Reshaping a minibinder for a PIN-domain protein

Our starting design is a helical minibinder of 94 residues, which lays its first two helices against a protein from Oscillatoriophycideae annotated as resembling a PIN-domain nucleic acid-binding protein. All the structures and binding effects here come from computation, and none has been measured.

The target, possibly one domain of that protein: MIEFVLDCSVAISWCLVDEDNDSANAVLDIMPNAEAFVPEIWSLEIVNTLLVAERRNRMMVEQTQASINWLQSLLITIFGLPPR

The starting binder: SRSRLRKFRYLSEMLIPAAFNKLIDEETIETMIEMGKEMAELYFERRGVTDEEIIEEVDELLEELLEVLENGGAEDEERANEIRDEIVEIMEAN

Here is the predicted structure of the unmutated complex.
């Protein structure tokens, strides 16, 4: 079992439709057999970073909201954390 | 481009259980499916695929997936996985 810290920037790159980030996408390969940990302020970092992407026109408002919702669900699905 | 297919496959694998476990609402599912259409179209564009029938087939499969995710029960999760696999097969073949 591999243990690692899932960085906010890695998870957000998955939500950017036009992003082709080999390093971030390689993390997806190990997720089924790994235990990922997130910092306590992860939810805040997600929101701040997605707002920047939105202001740069890389994401529409609807996509930002959906990505926040989906990334929160990822914590429950992969890590077994309770919903907020 | 192979990285884009990998990303699409794994994200759809994670979306499906989130939807069936009711961890995300219908609006989120709809938006994620539309983002999936954009990802597939970009994938085909980068590979030089311009055949509209291929692109439309993937779009139609994603619409079917959306209906299954919004209206399906636990038994339909297998159908959702089958649809994802079919989309991936089309993308791999082109």

Helix 1 begins with polar contacts, as binder S3, R4 and R6 meet the target's acidic D20, D22 and D29. Further along, binder Y10, L11 and M14 rest on a hydrophobic patch formed by target W14, L28, W70 and L74. Helix 2 runs from target N69 and A66 past Q63 to V17 and D18. Each round makes one or more swaps in the parent, the best design so far, and is judged against it.

We begin with K7R+T28I, which ranks worse. In the parent, binder K7 hydrogen bonds to the backbone of target S13, W14, L16 and E19, while binder T28 hydrogen bonds to target N69. Arginine's broad tip may not fit where lysine's compact one does, and isoleucine has no hydroxyl to offer. The variant has no reliably modelled position on the target, and either swap could be responsible.

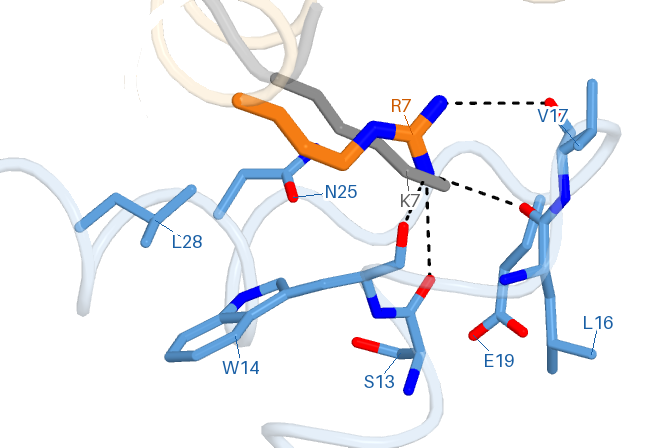
K7R near target S13, W14, L16 and E19, with the old side chain gray, the new one orange and target residues blue. The close-ups each come from a single predicted structure, whose polar contacts are dashed; the text counts only contacts that most of the models share.

With L11R, predicted binding is stronger. Binder L11 lay against target W14 and W70. The arginine keeps the W70 contact and hydrogen bonds to the backbone of W14, a bond that binder K7 gives up. Its long stem and polar tip plausibly suit a spot where an aromatic ring adjoins exposed backbone. This design becomes the parent.

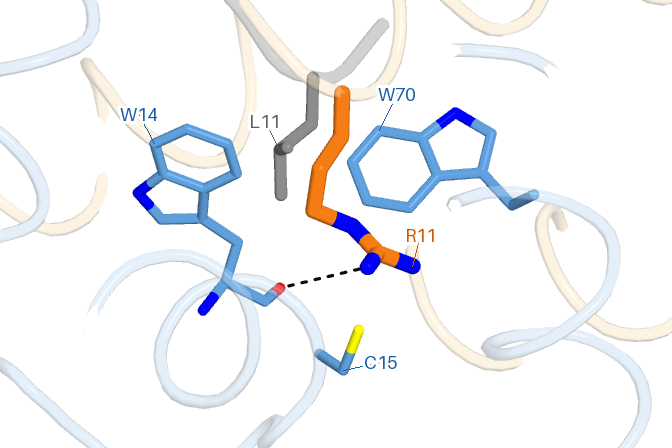
L11R beside target W14, C15 and W70.

Next comes A18L, and it ranks far worse. Binder A18, in helix 1, only grazes target S73, and with leucine there the complex cannot be modelled with confidence. The likely reading is that there is little room for a larger side chain, so alanine stays.

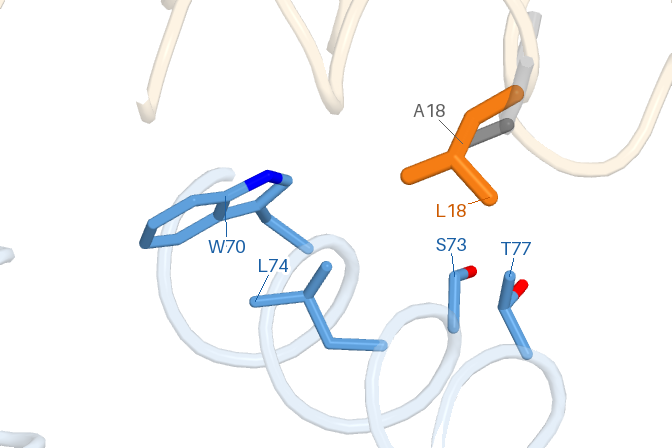
A18L with target W70, S73, L74 and T77.

E38D leaves the ranking about the same. Binder E38, in helix 2, hydrogen bonds to target Q63, whereas the shorter aspartate only brushes Q63 and V17. Binder R4 also loses its bond to the backbone of target D18. These losses seem to cost little, but nothing is gained, and the parent stands.

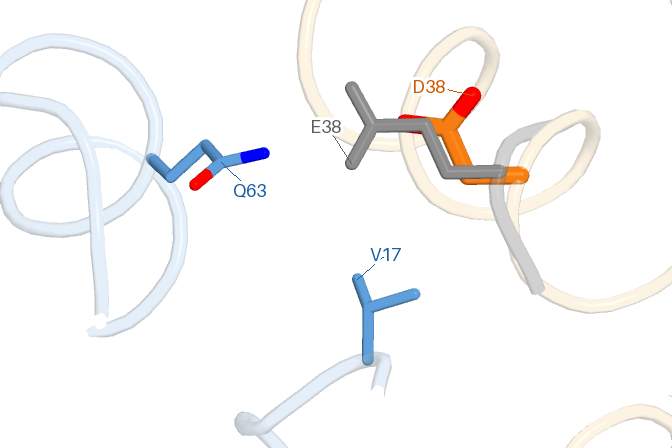
E38D near target V17 and Q63.

The pair Y10M+I24L ranks far worse. In the parent, binder Y10 rests on target L28 and W70, and binder I24, in the loop after helix 1, touches target N69. The variant finds no convincing placement. Losing the flat ring or reshaping the loop residue could each disturb the fit, and this round cannot separate them.

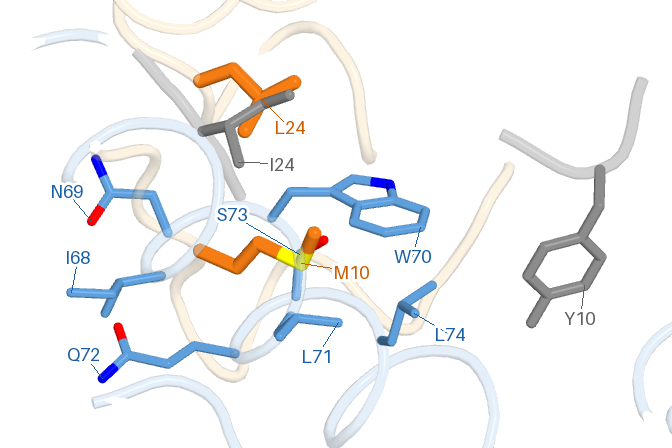
Y10M+I24L laid onto the earlier design's pose, with target residues including N69, W70, S73 and L74.

R6L+E38D is predicted to bind more tightly. Binder R6 formed a salt bridge with target D29, while the leucine makes no lasting contact with the target. Binder Y10 now reaches target N25 and D29, and binder D38 trades the Q63 bond for a contact with target V17. Since E38D alone changed little in this same parent, R6L probably supplies the gain, perhaps by letting helix 1 settle differently. Both swaps carry forward.

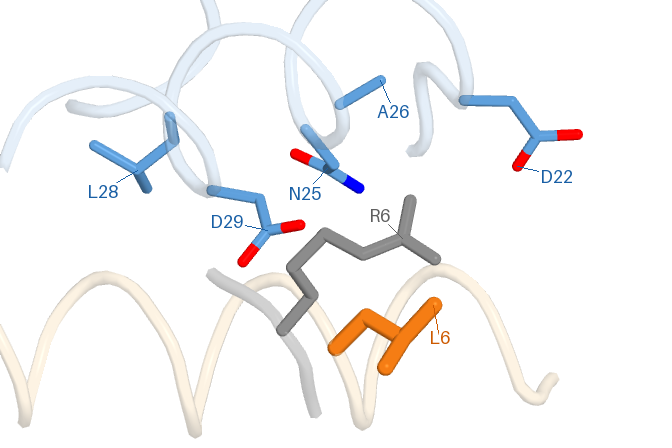
R6L facing target N25, A26 and D29.

For K7V, predicted binding is much weaker. Binder K7 was bonding to the backbone of target S13, L16 and E19 and lying along W14 and N25. Valine has neither that reach nor an amino group, and no dependable complex emerges. This suggests that the lysine is an anchor, and it stays.

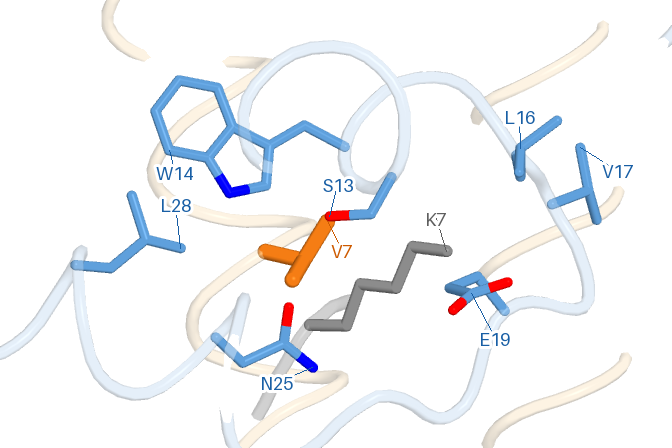
K7V with target S13, W14, L16, E19 and N25.

Now M14L, which ranks better. Binder M14 sat among target M31, P32, W70 and L74. Leucine keeps all of these and adds target L28, while binder R11 regains a contact with W70 that it had lost. A branched, less flexible side chain seems to fill this hydrophobic hollow more snugly. The parent now carries L14.

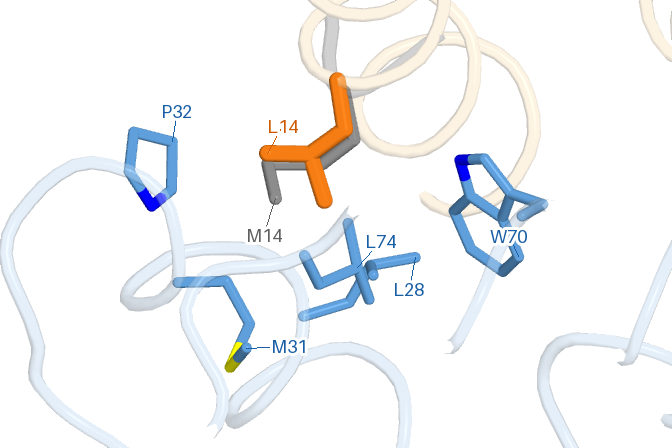
M14L among target L28, M31, P32, W70 and L74.

Y10M on its own is predicted to bind more weakly. Binder Y10 touched target L28 and D29, but methionine keeps only L28, and neighbouring binder L14 slips off target P32. The tyrosine may both cover the rim of the patch and help seat the leucine. It is retained.

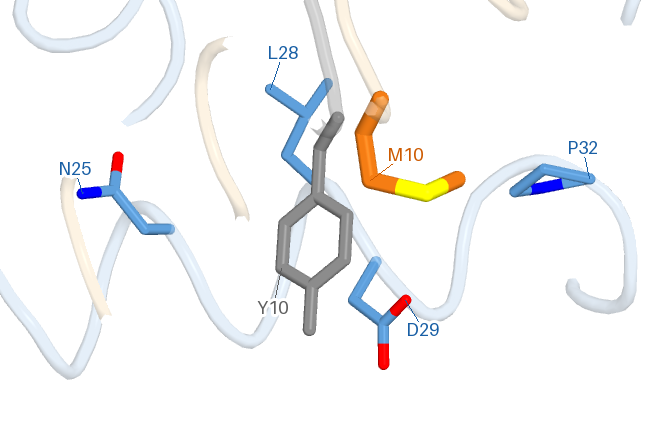
Y10M near target N25, L28, D29 and P32.

Y10F+L14V ranks worse. Without the hydroxyl, binder F10 leaves target D29 and moves in among W14, L28, M31, W70 and L74. Binder V14, shorter than leucine, keeps W70 and L74 but loses L28, M31 and P32. The ring appears to take over part of the leucine's space without making up for it. We cannot apportion the cost, and neither swap is kept.

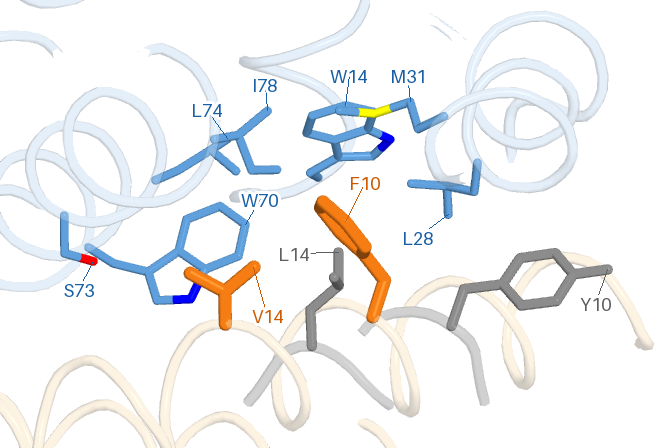
Y10F+L14V with target W14, L28, M31, W70 and L74.

With L14Q+T28Q, the ranking is far worse, and the binder has no trustworthy placement. One glutamine replaces binder L14, bringing a polar amide to the hydrophobic hollow. The other replaces the compact binder T28, which sat against target A66 and bonded to N69. Either mismatch could account for the result.

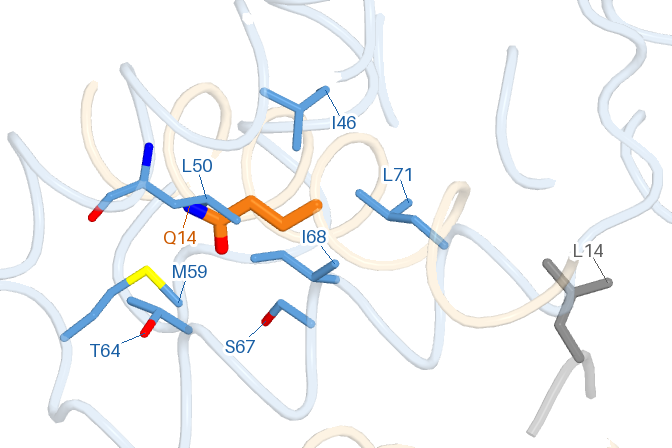
L14Q in the variant laid onto the earlier design's pose, with target residues including I46, L50, S67 and L71.

L6R makes predicted binding much weaker. Where binder L6 stood clear of the target, arginine restores the salt bridge to D29. But binder K7 loses its bond to the backbone of target S13, and binder L14 loses target L28 and P32. The salt bridge may hold helix 1 in a position that suits these other contacts poorly. Leucine stays.

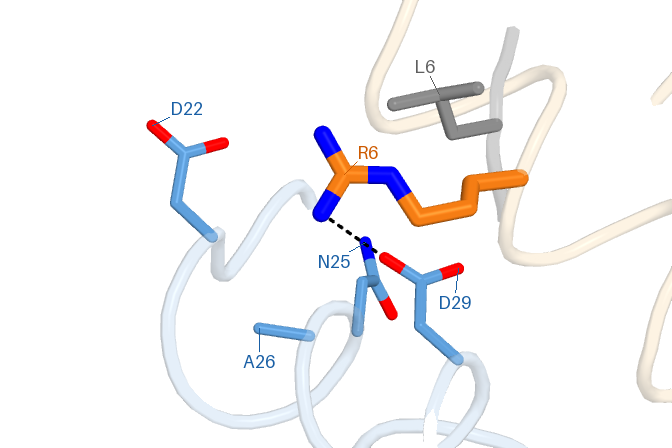
L6R facing target D22, N25, A26 and D29.

D38Q ranks better. Binder D38 leaned on target V17, and the longer glutamine recovers the hydrogen bond to target Q63. The original glutamate made that bond too, yet did no better than aspartate, so reach alone is an unlikely explanation. A neutral amide may simply be more comfortable near a target surface rich in acids. Q38 joins the parent.

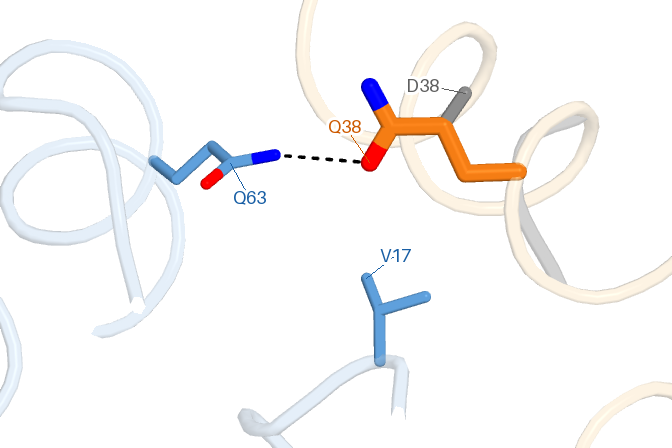
D38Q beside target V17 and Q63.

In this new parent, Y10M is predicted to bind much more weakly. Binder Y10 spanned target N25, L28 and D29, whereas methionine touches L28 and P32. Binder L14 loses those very residues, L28 and P32, as though the methionine were displacing it. The parent keeps its tyrosine.

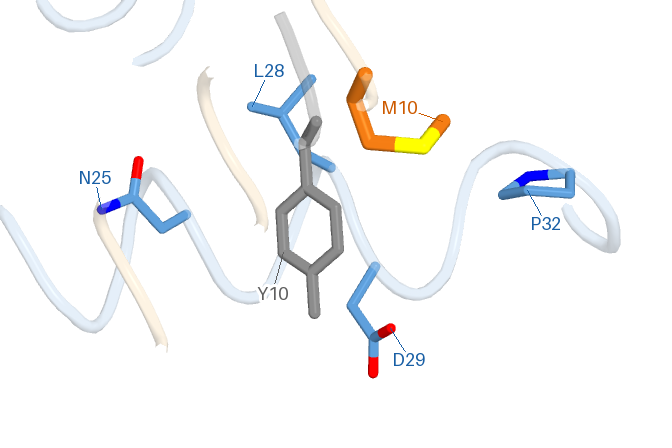
Y10M with target N25, L28, D29 and P32.

Y10W+T31V ranks far worse. Binder V31 touches target E62, Q63 and A66, just as threonine did. Binder W10 leaves target N25 and D29 for W14 and M31, keeping L28, and binder L14 again loses L28 and P32. The rearrangement points toward the bulky ring, although the loss of the threonine hydroxyl could also matter.

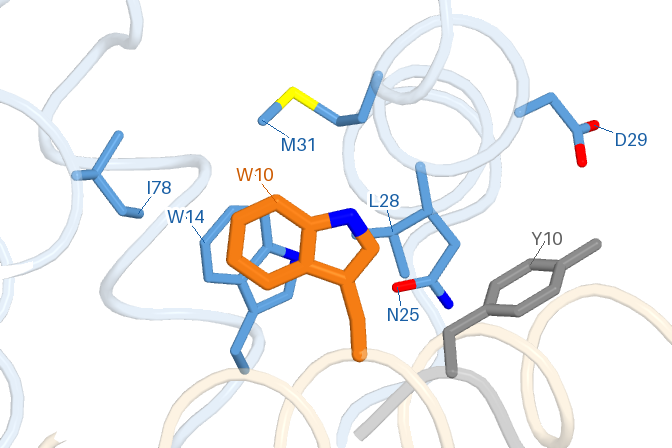
Y10W near target W14, N25, L28, D29 and M31.

When L6R is made with Q38 present, predicted binding is much weaker. The arginine again pairs with target D29, which leucine left alone, while binder Y10 loses target N25 and binder L14 loses L28 and P32. The repeated pattern supports the idea that this salt bridge comes at the expense of packing further along the helix.

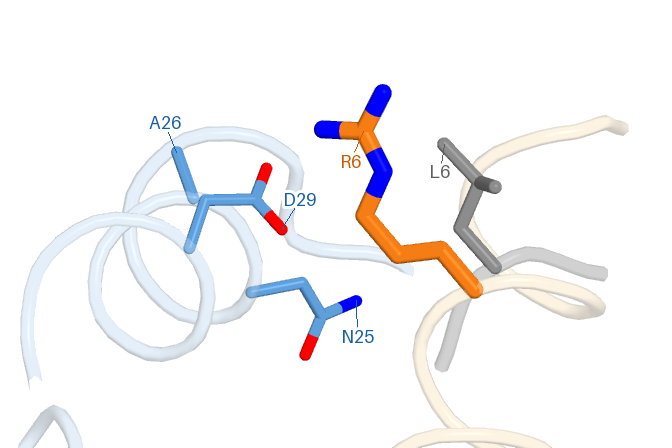
L6R with target N25, A26 and D29.

L23N+M35W ranks far worse, with no credible bound arrangement. Binder L23, in the loop, rested against target S73, and binder M35, in helix 2, lay between target V17 and Q63. Asparagine removes a nonpolar contact, and tryptophan may be too large for the space methionine occupied. Their effects cannot be separated, and both are dropped.

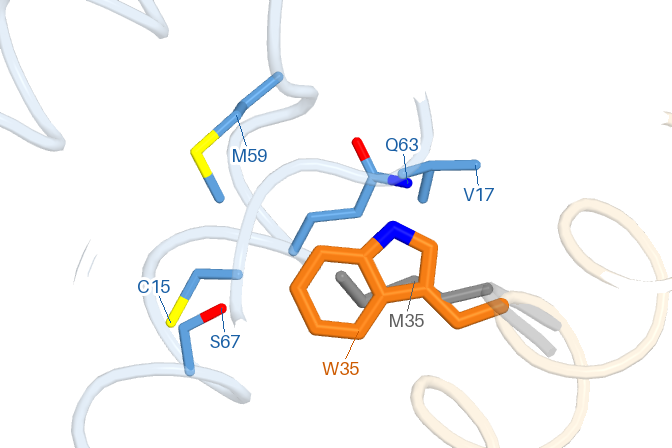
M35W among target C15, V17, M59, Q63 and S67.

L42I+V68L leaves predicted binding essentially unchanged. Binder L42 touched target D18, and isoleucine touches both D18 and V17. Binder position 68, in helix 3, stays out of the interface with either side chain. These conservative swaps appear to be tolerated, and the parent is unchanged.

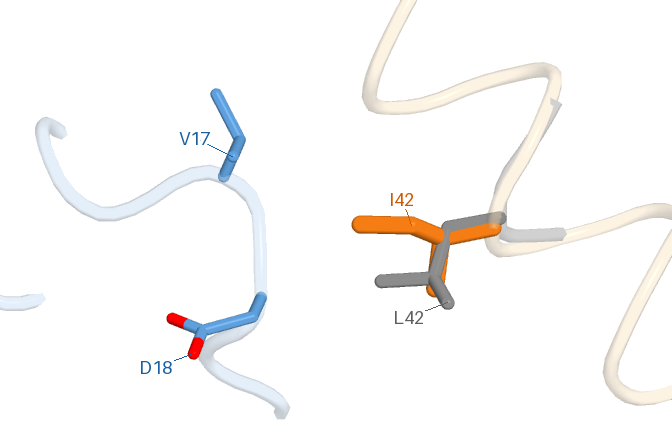
L42I beside target V17 and D18.

The best design overall is therefore the one produced by D38Q. Relative to the start it carries R6L+L11R+M14L+E38Q. It ranks far better than the starting design, and its interface is predicted with confidence.

The final binder: SRSRLLKFRYRSELLIPAAFNKLIDEETIETMIEMGKQMAELYFERRGVTDEEIIEEVDELLEELLEVLENGGAEDEERANEIRDEIVEIMEAN

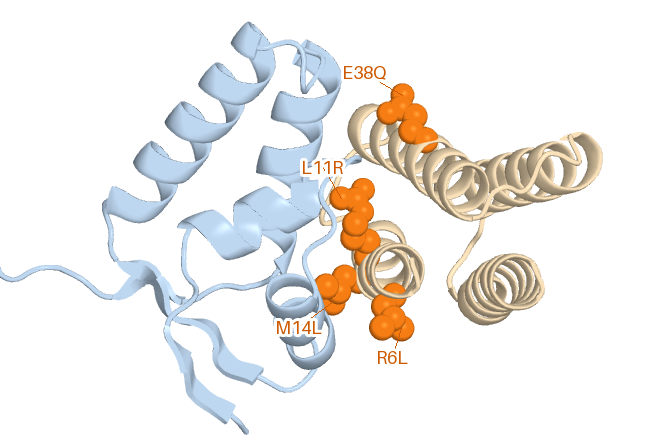
The whole final complex, with the target pale blue, the binder pale orange and the side chains that differ from the start as orange spheres.

So what does this target want? The predictions favor a first helix that combines polar anchors with close hydrophobic packing. Binder S3 and R4 engage the acids at target D20 and D22, lysine at binder position 7 reaches the backbone of target S13, L16 and E19, and arginine at 11 bonds to the backbone of target W14 while lying on W70. Leucine at binder position 14 fills the hollow between target L28, M31, P32, W70 and L74, with tyrosine at 10 covering its rim.

Along helix 2, the predictions favor neutral glutamine at binder position 38, facing target Q63. Binder T28, T31, M32, M35, M39 and L42 complete this side of the modelled interface, though none was changed alone, so their individual needs are less certain.

They argue against valine at binder position 7, leucine in place of the small A18, and methionine at 10. Other rings at 10 and smaller or polar residues at 14 also fared poorly, but only in combination with other swaps. They also favor leucine over arginine at binder position 6, despite the salt bridge on offer at target D29. Here, an attractive contact seems worth having only if the rest of the helix stays well seated.